# Reading a minibinder's interface with an ASCH domain-containing protein

Our starting design is a 65-residue, four-helix minibinder, and its target is an ASCH domain-containing protein, possibly just one domain of it. Every structure and binding effect described here is computed, not measured.

Target sequence: MILGFKKPFKPKLMDGSKLHSMREDKPGRWKVGMKIQMATGVRTKAYECFRDDLVVTRLQHVEIRYYGKVPGEVLAPVIIVDSKRLDDASVLELARNDGFKTMGEFMEWFDEDFEGKIIHWTDFKY

Starting binder: SELEKALENFKKEDPENYEEAKKAVDKVLDLKESGASKEELNKAKKELLKVANLESFVEALAQIQ

Much of the contact comes from the turn between the binder's third and fourth helices. There, Leu54 rests against the target's Asp88, Val91, Leu92 and Met103, while Asn53 hydrogen-bonds to the backbone of target Leu75. Binder residues Glu55 and Ser56 both meet target Asp88, and Leu49 and Val58 touch target Val74 and Ala76, respectively. Nearer the binder's N-terminus, Phe10, Glu13 and Asp14 lie along the target helix bearing Ala89, Leu92 and Arg96.

Each mutant is built on and compared with the reference, the best design up to that point.

## 1. L54P and E55D

In terms of predicted binding, L54P with E55D is a step backward from the reference. The model cannot place this mutant confidently, so only the old contacts are known. Binder Leu54 fills a largely hydrophobic patch, and Glu55 forms a salt bridge with target Arg85. Proline constrains the backbone and aspartate has less reach, so either could be responsible.

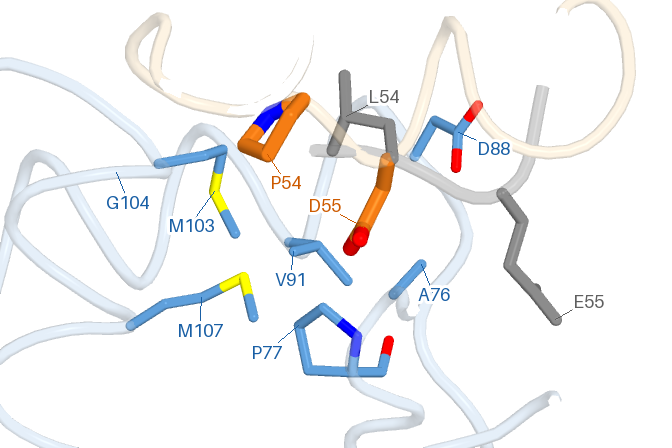
L54P and E55D laid onto the earlier design's pose near target Asp88, Val91 and Met103, with old side chains gray, new ones orange and target residues blue. Each close-up shows one of several predicted models, with close polar atoms joined by dashes; the text follows the consensus of the predictions, so the two can differ.

## 2. E55Q

Incorporating E55Q is predicted to boost affinity. At the start of the binder's fourth helix, Glu55 pairs with target Arg85 but also sits near the negative Asp88. Glutamine gives up the salt bridge, keeps the backbone hydrogen bond to Asp88, and lies against target Ala76, bonding to its backbone. Removing the repulsion and adding this bond probably outweigh the losses, which include binder Asn53's contact with target Met107. This mutant becomes the reference.

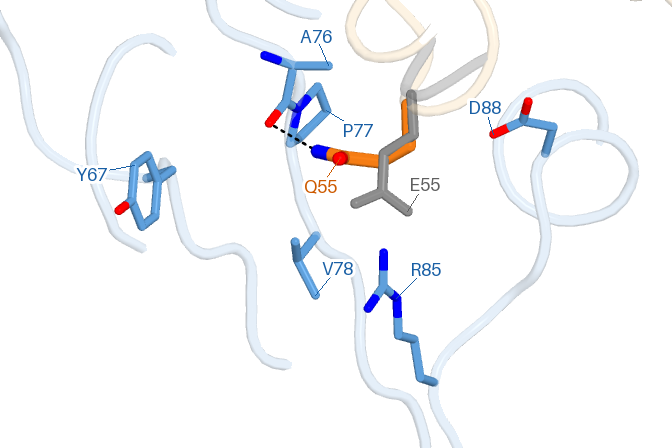
E55Q with target Ala76, Arg85 and Asp88.

## 3. N17Q

In silico, N17Q should sharply lower affinity for the target. Asn17, in the binder's second helix, hydrogen-bonds to the backbone of target Lys101. Glutamine carries the same amide one carbon farther out, which may spoil that geometry, though the mutant yields no reliable pose to check.

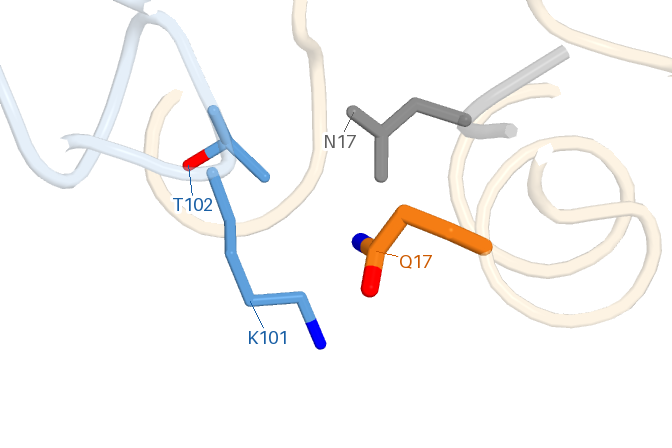
N17Q beside target Lys101 and Thr102.

## 4. K50F and L54F

The predicted effect of K50F with L54F is strongly unfavorable for binding. Binder Lys50, in the third helix, makes a backbone-to-backbone hydrogen bond with target Gly104, and Leu54 nestles among target Val91, Leu92 and Met103. Aromatic rings may crowd this close approach, but the mutant's placement is uncertain and neither substitution can be blamed individually.

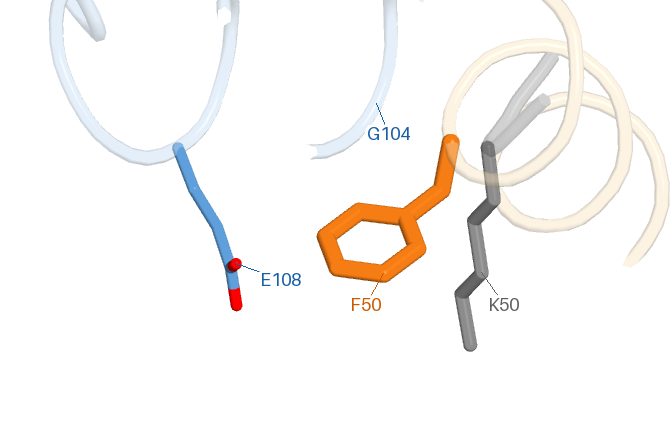
K50F near target Gly104 and Glu108.

## 5. F10L

The F10L variant's modelled grip on the target is looser than before. Phe10, in the binder's first helix, leans on target Leu92. Leucine is also hydrophobic, but being smaller it may cover that surface less well or support the binder's own fold less firmly. No dependable pose emerges to settle the question.

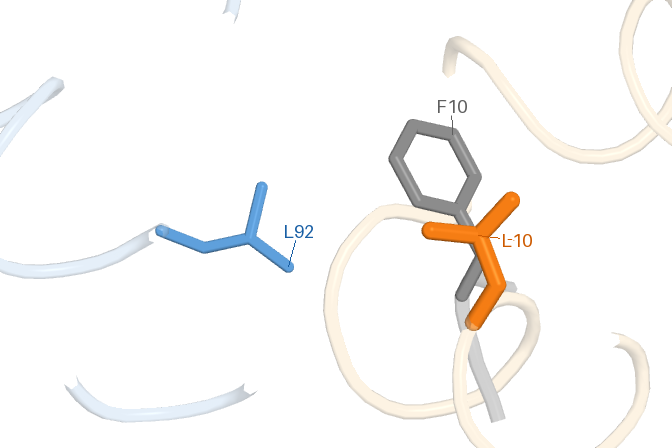
F10L next to target Leu92.

## 6. E13N

In terms of predicted binding, E13N is an improvement over the reference. Binder Glu13, also in the first helix, touches target Ala89 and makes a backbone hydrogen bond to Arg96. Asparagine keeps only the Ala89 contact, so the contacts do not explain the gain. Shedding a negative charge in the neighborhood of target Asp88 is one possibility. E13N joins E55Q in the reference.

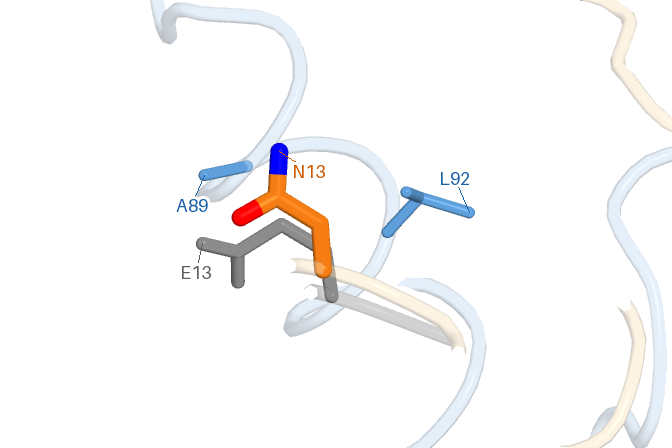
E13N with target Ala89 and Leu92.

## 7. N53W

Incorporating N53W is expected to reduce affinity substantially. In the current reference, binder Asn53 hydrogen-bonds to the backbone of target Leu75 and Ala76. Tryptophan retains the Leu75 bond and spreads over target Val74, Ala76 and Met107, but the Ala76 bond disappears. Binder Gln55 also loses its own bond to Ala76 and its contact with target Val78. The large ring seems to gain surface at the expense of a precise polar fit.

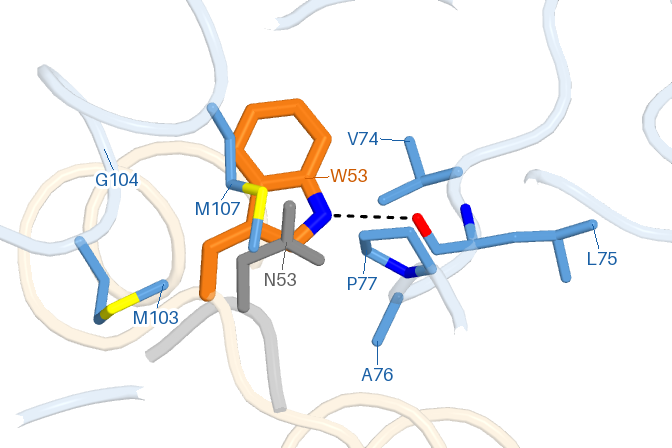
N53W among target Val74, Leu75, Ala76 and Met107.

## 8. N17Q

In silico, N17Q, now on the reference containing Asn13, should greatly lower affinity for the target. This time there is a pose to inspect: binder Gln17 rests against target Thr102 and lacks asparagine's hydrogen bond to the Lys101 backbone. That supports the idea that length matters here, even with the amide unchanged.

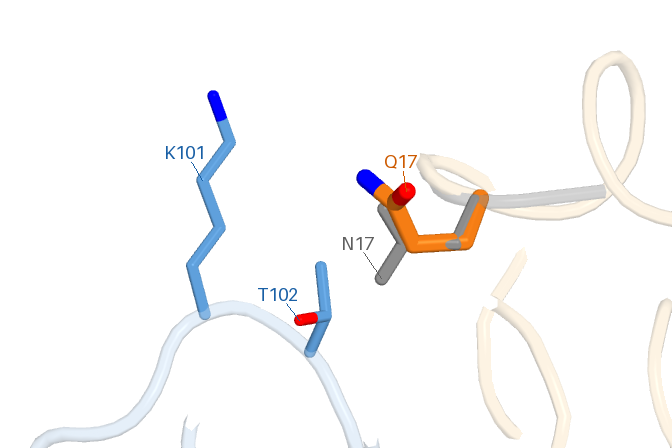
N17Q alongside target Lys101 and Thr102.

## 9. N53H and S56D

The predicted effect of N53H with S56D is roughly neutral for binding. Binder His53 bonds to the backbone of target Val74 and Leu75 and touches Val74, Ala76 and Met107. Asp56 keeps serine's backbone bond to target Asp88, but swaps the side-chain bond for a pairing of like charges. Elsewhere, binder Asn17 gains a bond to target Lys101, while Gln55 lets go of target Ala76 and Val78. Gains and losses may cancel, and neither substitution is kept.

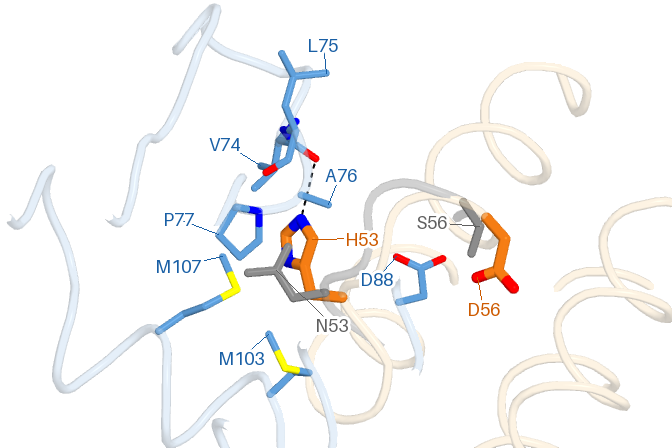
N53H and S56D with target Val74, Leu75, Ala76 and Asp88.

## 10. Q55K

The Q55K variant's predicted grip on the target is looser than before. Binder Gln55 bonds to the backbone of target Ala76 and rests on Ala76 and Val78. Lysine abandons these contacts and, although its backbone bonds to target Asp88, brings its positive charge against Arg85. With both an acid and a base nearby, this site appears to suit a neutral amide better than either charge.

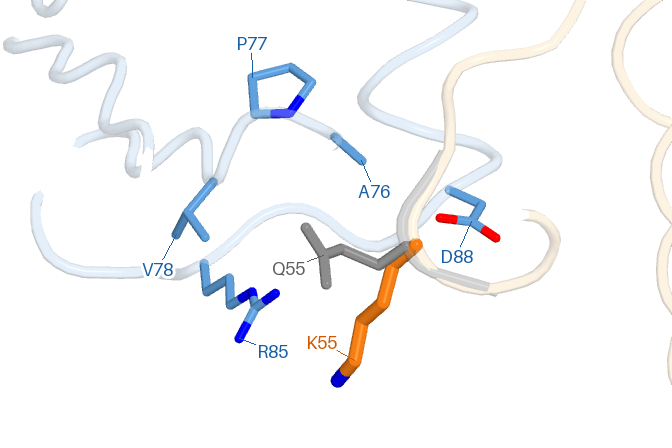
Q55K near target Ala76, Val78, Arg85 and Asp88.

## 11. S34K

In terms of predicted binding, S34K is neither a clear gain nor a clear loss. Position 34 lies in the binder's second helix, and neither serine nor lysine makes lasting contact with the target from there. The reference stays as it is.

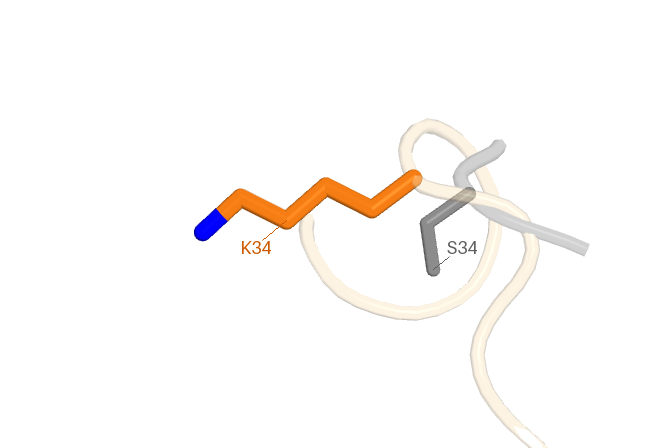
S34K, with no target residue close enough to be drawn.

## 12. N13I and S34K

Incorporating N13I and S34K is predicted to boost affinity. Where binder Asn13 touches only target Ala89, isoleucine lies across Asp88, Ala89 and Leu92, and the backbone bond to Arg96 returns. Lys34 remains away from the target and makes little difference alone, so the hydrophobic isoleucine probably deserves the credit.

Other contacts shift too. Binder Lys45 forms a salt bridge with target Glu73, Gln55 bonds to the backbone of target Tyr67, and Val58 reaches target Gly68, while Phe10 leaves target Leu92. Both substitutions enter the reference.

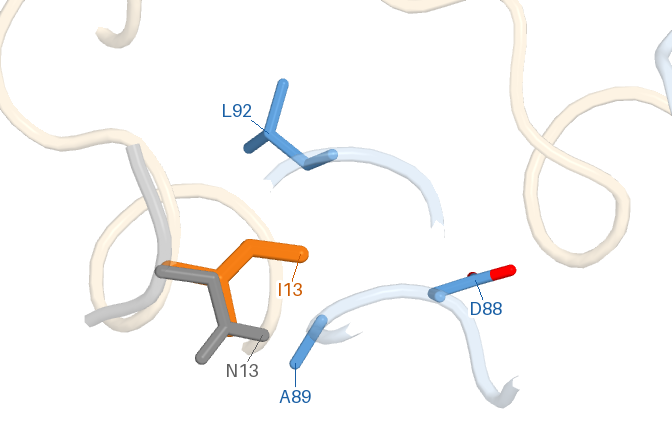
N13I against target Asp88, Ala89 and Leu92.

## 13. K46L

In silico, K46L should markedly lower affinity for the target. Lys46, in the binder's third helix, only grazes target Val74, whereas leucine settles against it. However, the salt bridge from binder Lys45 to target Glu73 breaks, and binder Gln55 loses target Tyr67 and Val78 while gaining a backbone bond to Asp88. The new hydrophobic contact may pull the binder out of its better alignment.

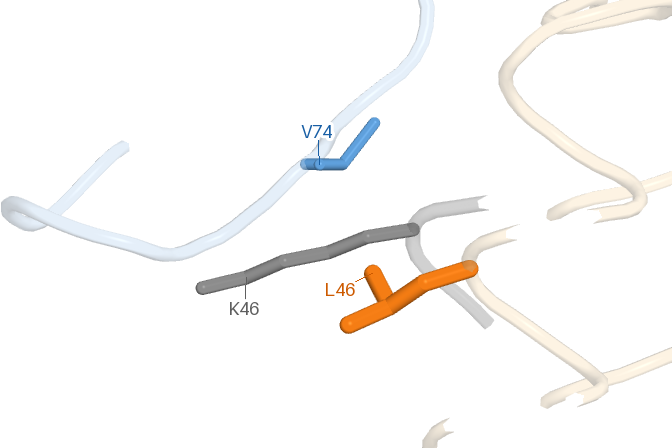
K46L beside target Val74.

## 14. N53L

The predicted effect of N53L is strongly unfavorable for binding. Leucine is close to asparagine in size and touches target Leu75, Ala76, Pro77 and Met107, but its side chain cannot hydrogen-bond to the Leu75 backbone. Binder Lys45 and Gln55 also shift just as they do with K46L. Despite its hydrophobic neighbors, position 53 seems to need a polar group.

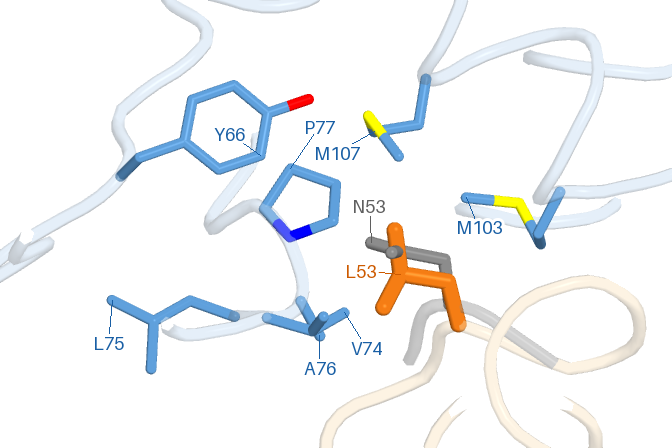
N53L among target Leu75, Ala76, Pro77 and Met107.

## 15. K46L and V51L

With K46L and V51L, the binder's modelled grip on the target is much looser than before. Binder Leu46 again meets target Val74, and the same Lys45 and Gln55 contacts vanish. Position 51, also in the third helix, goes from brushing target Met103 to brushing both Thr102 and Met103. K46L alone produces a large predicted loss, so we learn only that V51L does not rescue it.

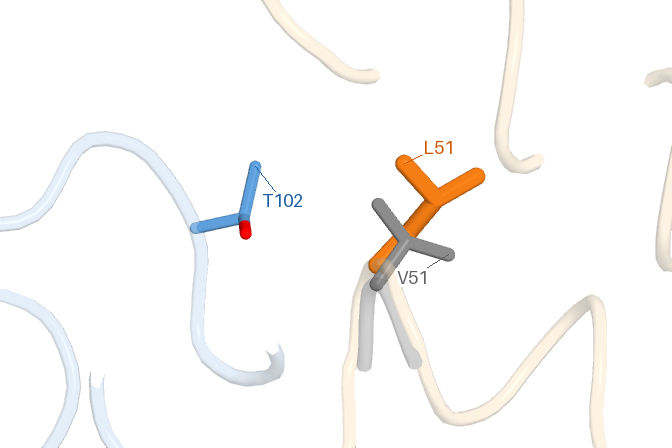
V51L near target Thr102.

## 16. N53Q

In terms of predicted binding, N53Q is a step backward from the reference. Binder Gln53 still touches target Met103 and Met107 but loses Ala76 and the bond to Leu75. Binder Glu59 gains a salt bridge with target Arg85, while Lys45, Leu49 and Leu54 lose target Glu73, Val74 and Met103, respectively. Polarity alone is apparently not enough: the longer amide seems to miss the backbone that asparagine reaches.

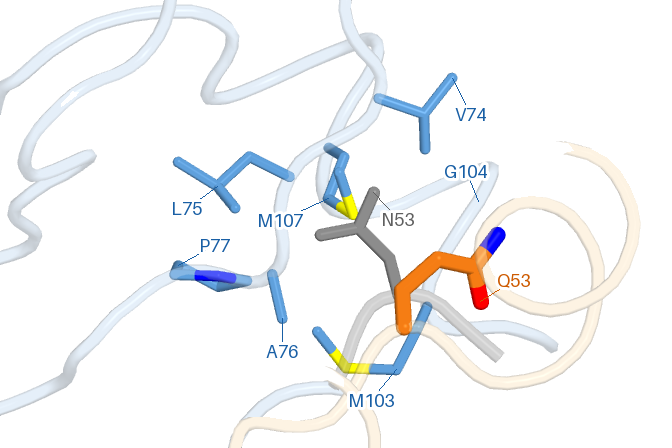
N53Q with target Leu75, Ala76, Met103 and Met107.

## 17. D14E and L49V

Incorporating D14E and L49V is expected to reduce affinity severely. Asp14, in the loop after the binder's first helix, touches target Leu92, and Leu49, in its third helix, touches target Val74. Lengthening one or shortening the other could upset the fit, but without a trustworthy pose or separate mutants the cause stays open.

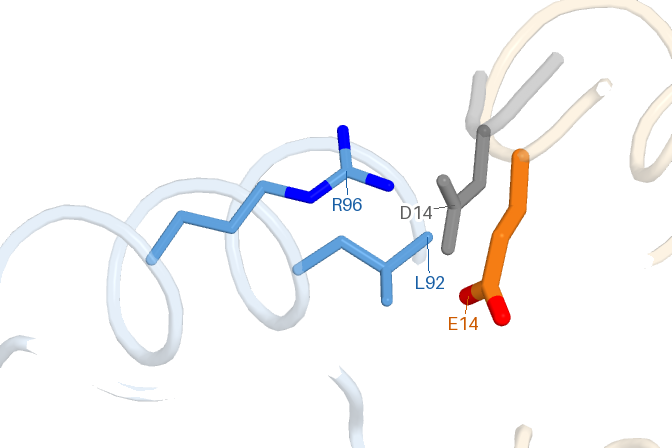
D14E near target Leu92 and Arg96.

## 18. K50N and Q55V

In silico, K50N with Q55V should lower affinity for the target considerably. Binder Asn50 loses the backbone bond to target Gly104 and now only skims it. Val55, lacking an amide, gives up target Tyr67, Ala76 and Val78, leaving a backbone bond to Asp88. Binder Lys45, Val58 and Ala62 also part from target Glu73, Val74 and Lys69, respectively. Either substitution could plausibly drive the loss.

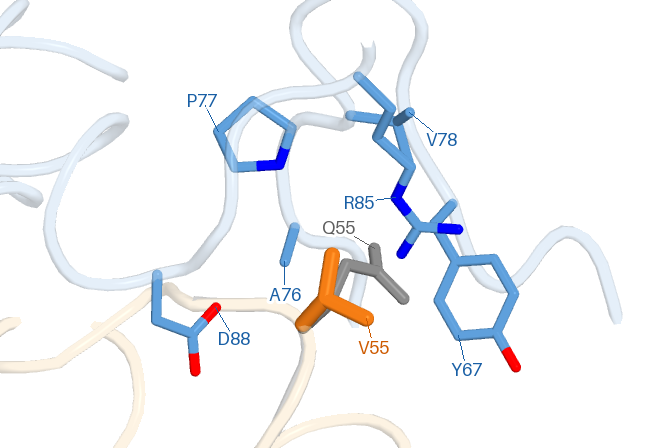
Q55V with target Tyr67, Ala76, Val78 and Asp88.

## The resulting design

The best design overall is mutant 12, which differs from the start by E13I, S34K and E55Q. It is predicted to bind far better than the starting design, and its interface is modelled with confidence.

Final binder: SELEKALENFKKIDPENYEEAKKAVDKVLDLKEKGASKEELNKAKKELLKVANLQSFVEALAQIQ

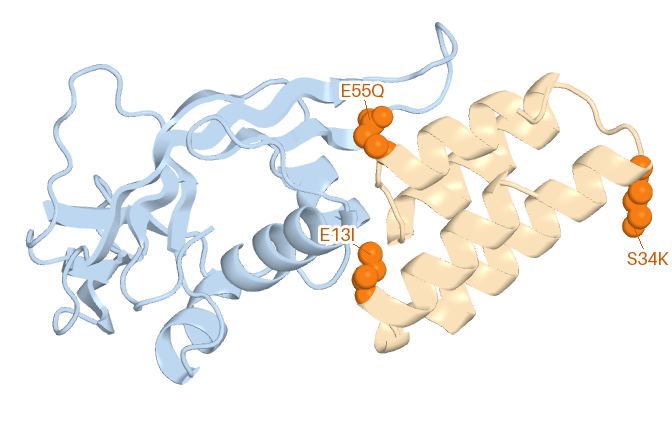
The final complex, with the target pale blue, the binder pale orange and the side chains that differ from the start as orange spheres.

## What this target wants from a binder

The predictions favor compact polar side chains facing the target's exposed backbone. At binder position 55, that means neutral glutamine, which reaches target Tyr67 and Ala76 without placing a charge near Arg85 or Asp88. At position 53 it means asparagine, bonded to target Leu75, although histidine is tolerated in combination with S56D. Asparagine is also preferred to glutamine at position 17.

Against the target helix bearing Ala89 and Leu92, the predictions favor hydrophobic isoleucine at binder position 13, and phenylalanine over leucine at 10. Binder Leu54 covers target Val91 and Met103, Leu49 and Val58 cover target Val74, and the Lys50 backbone and Ser56 bond to target Gly104 and Asp88, respectively. These contacts look worth preserving, as does the salt bridge from binder Lys45 to target Glu73, though none of these binder residues is changed in isolation.

The predictions argue against a charge at binder position 55, tryptophan or leucine at 53, a longer amide at 17 or 53, and leucine at 46. On this surface, extra hydrophobic contact appears to help only when the surrounding hydrogen bonds and salt bridge survive.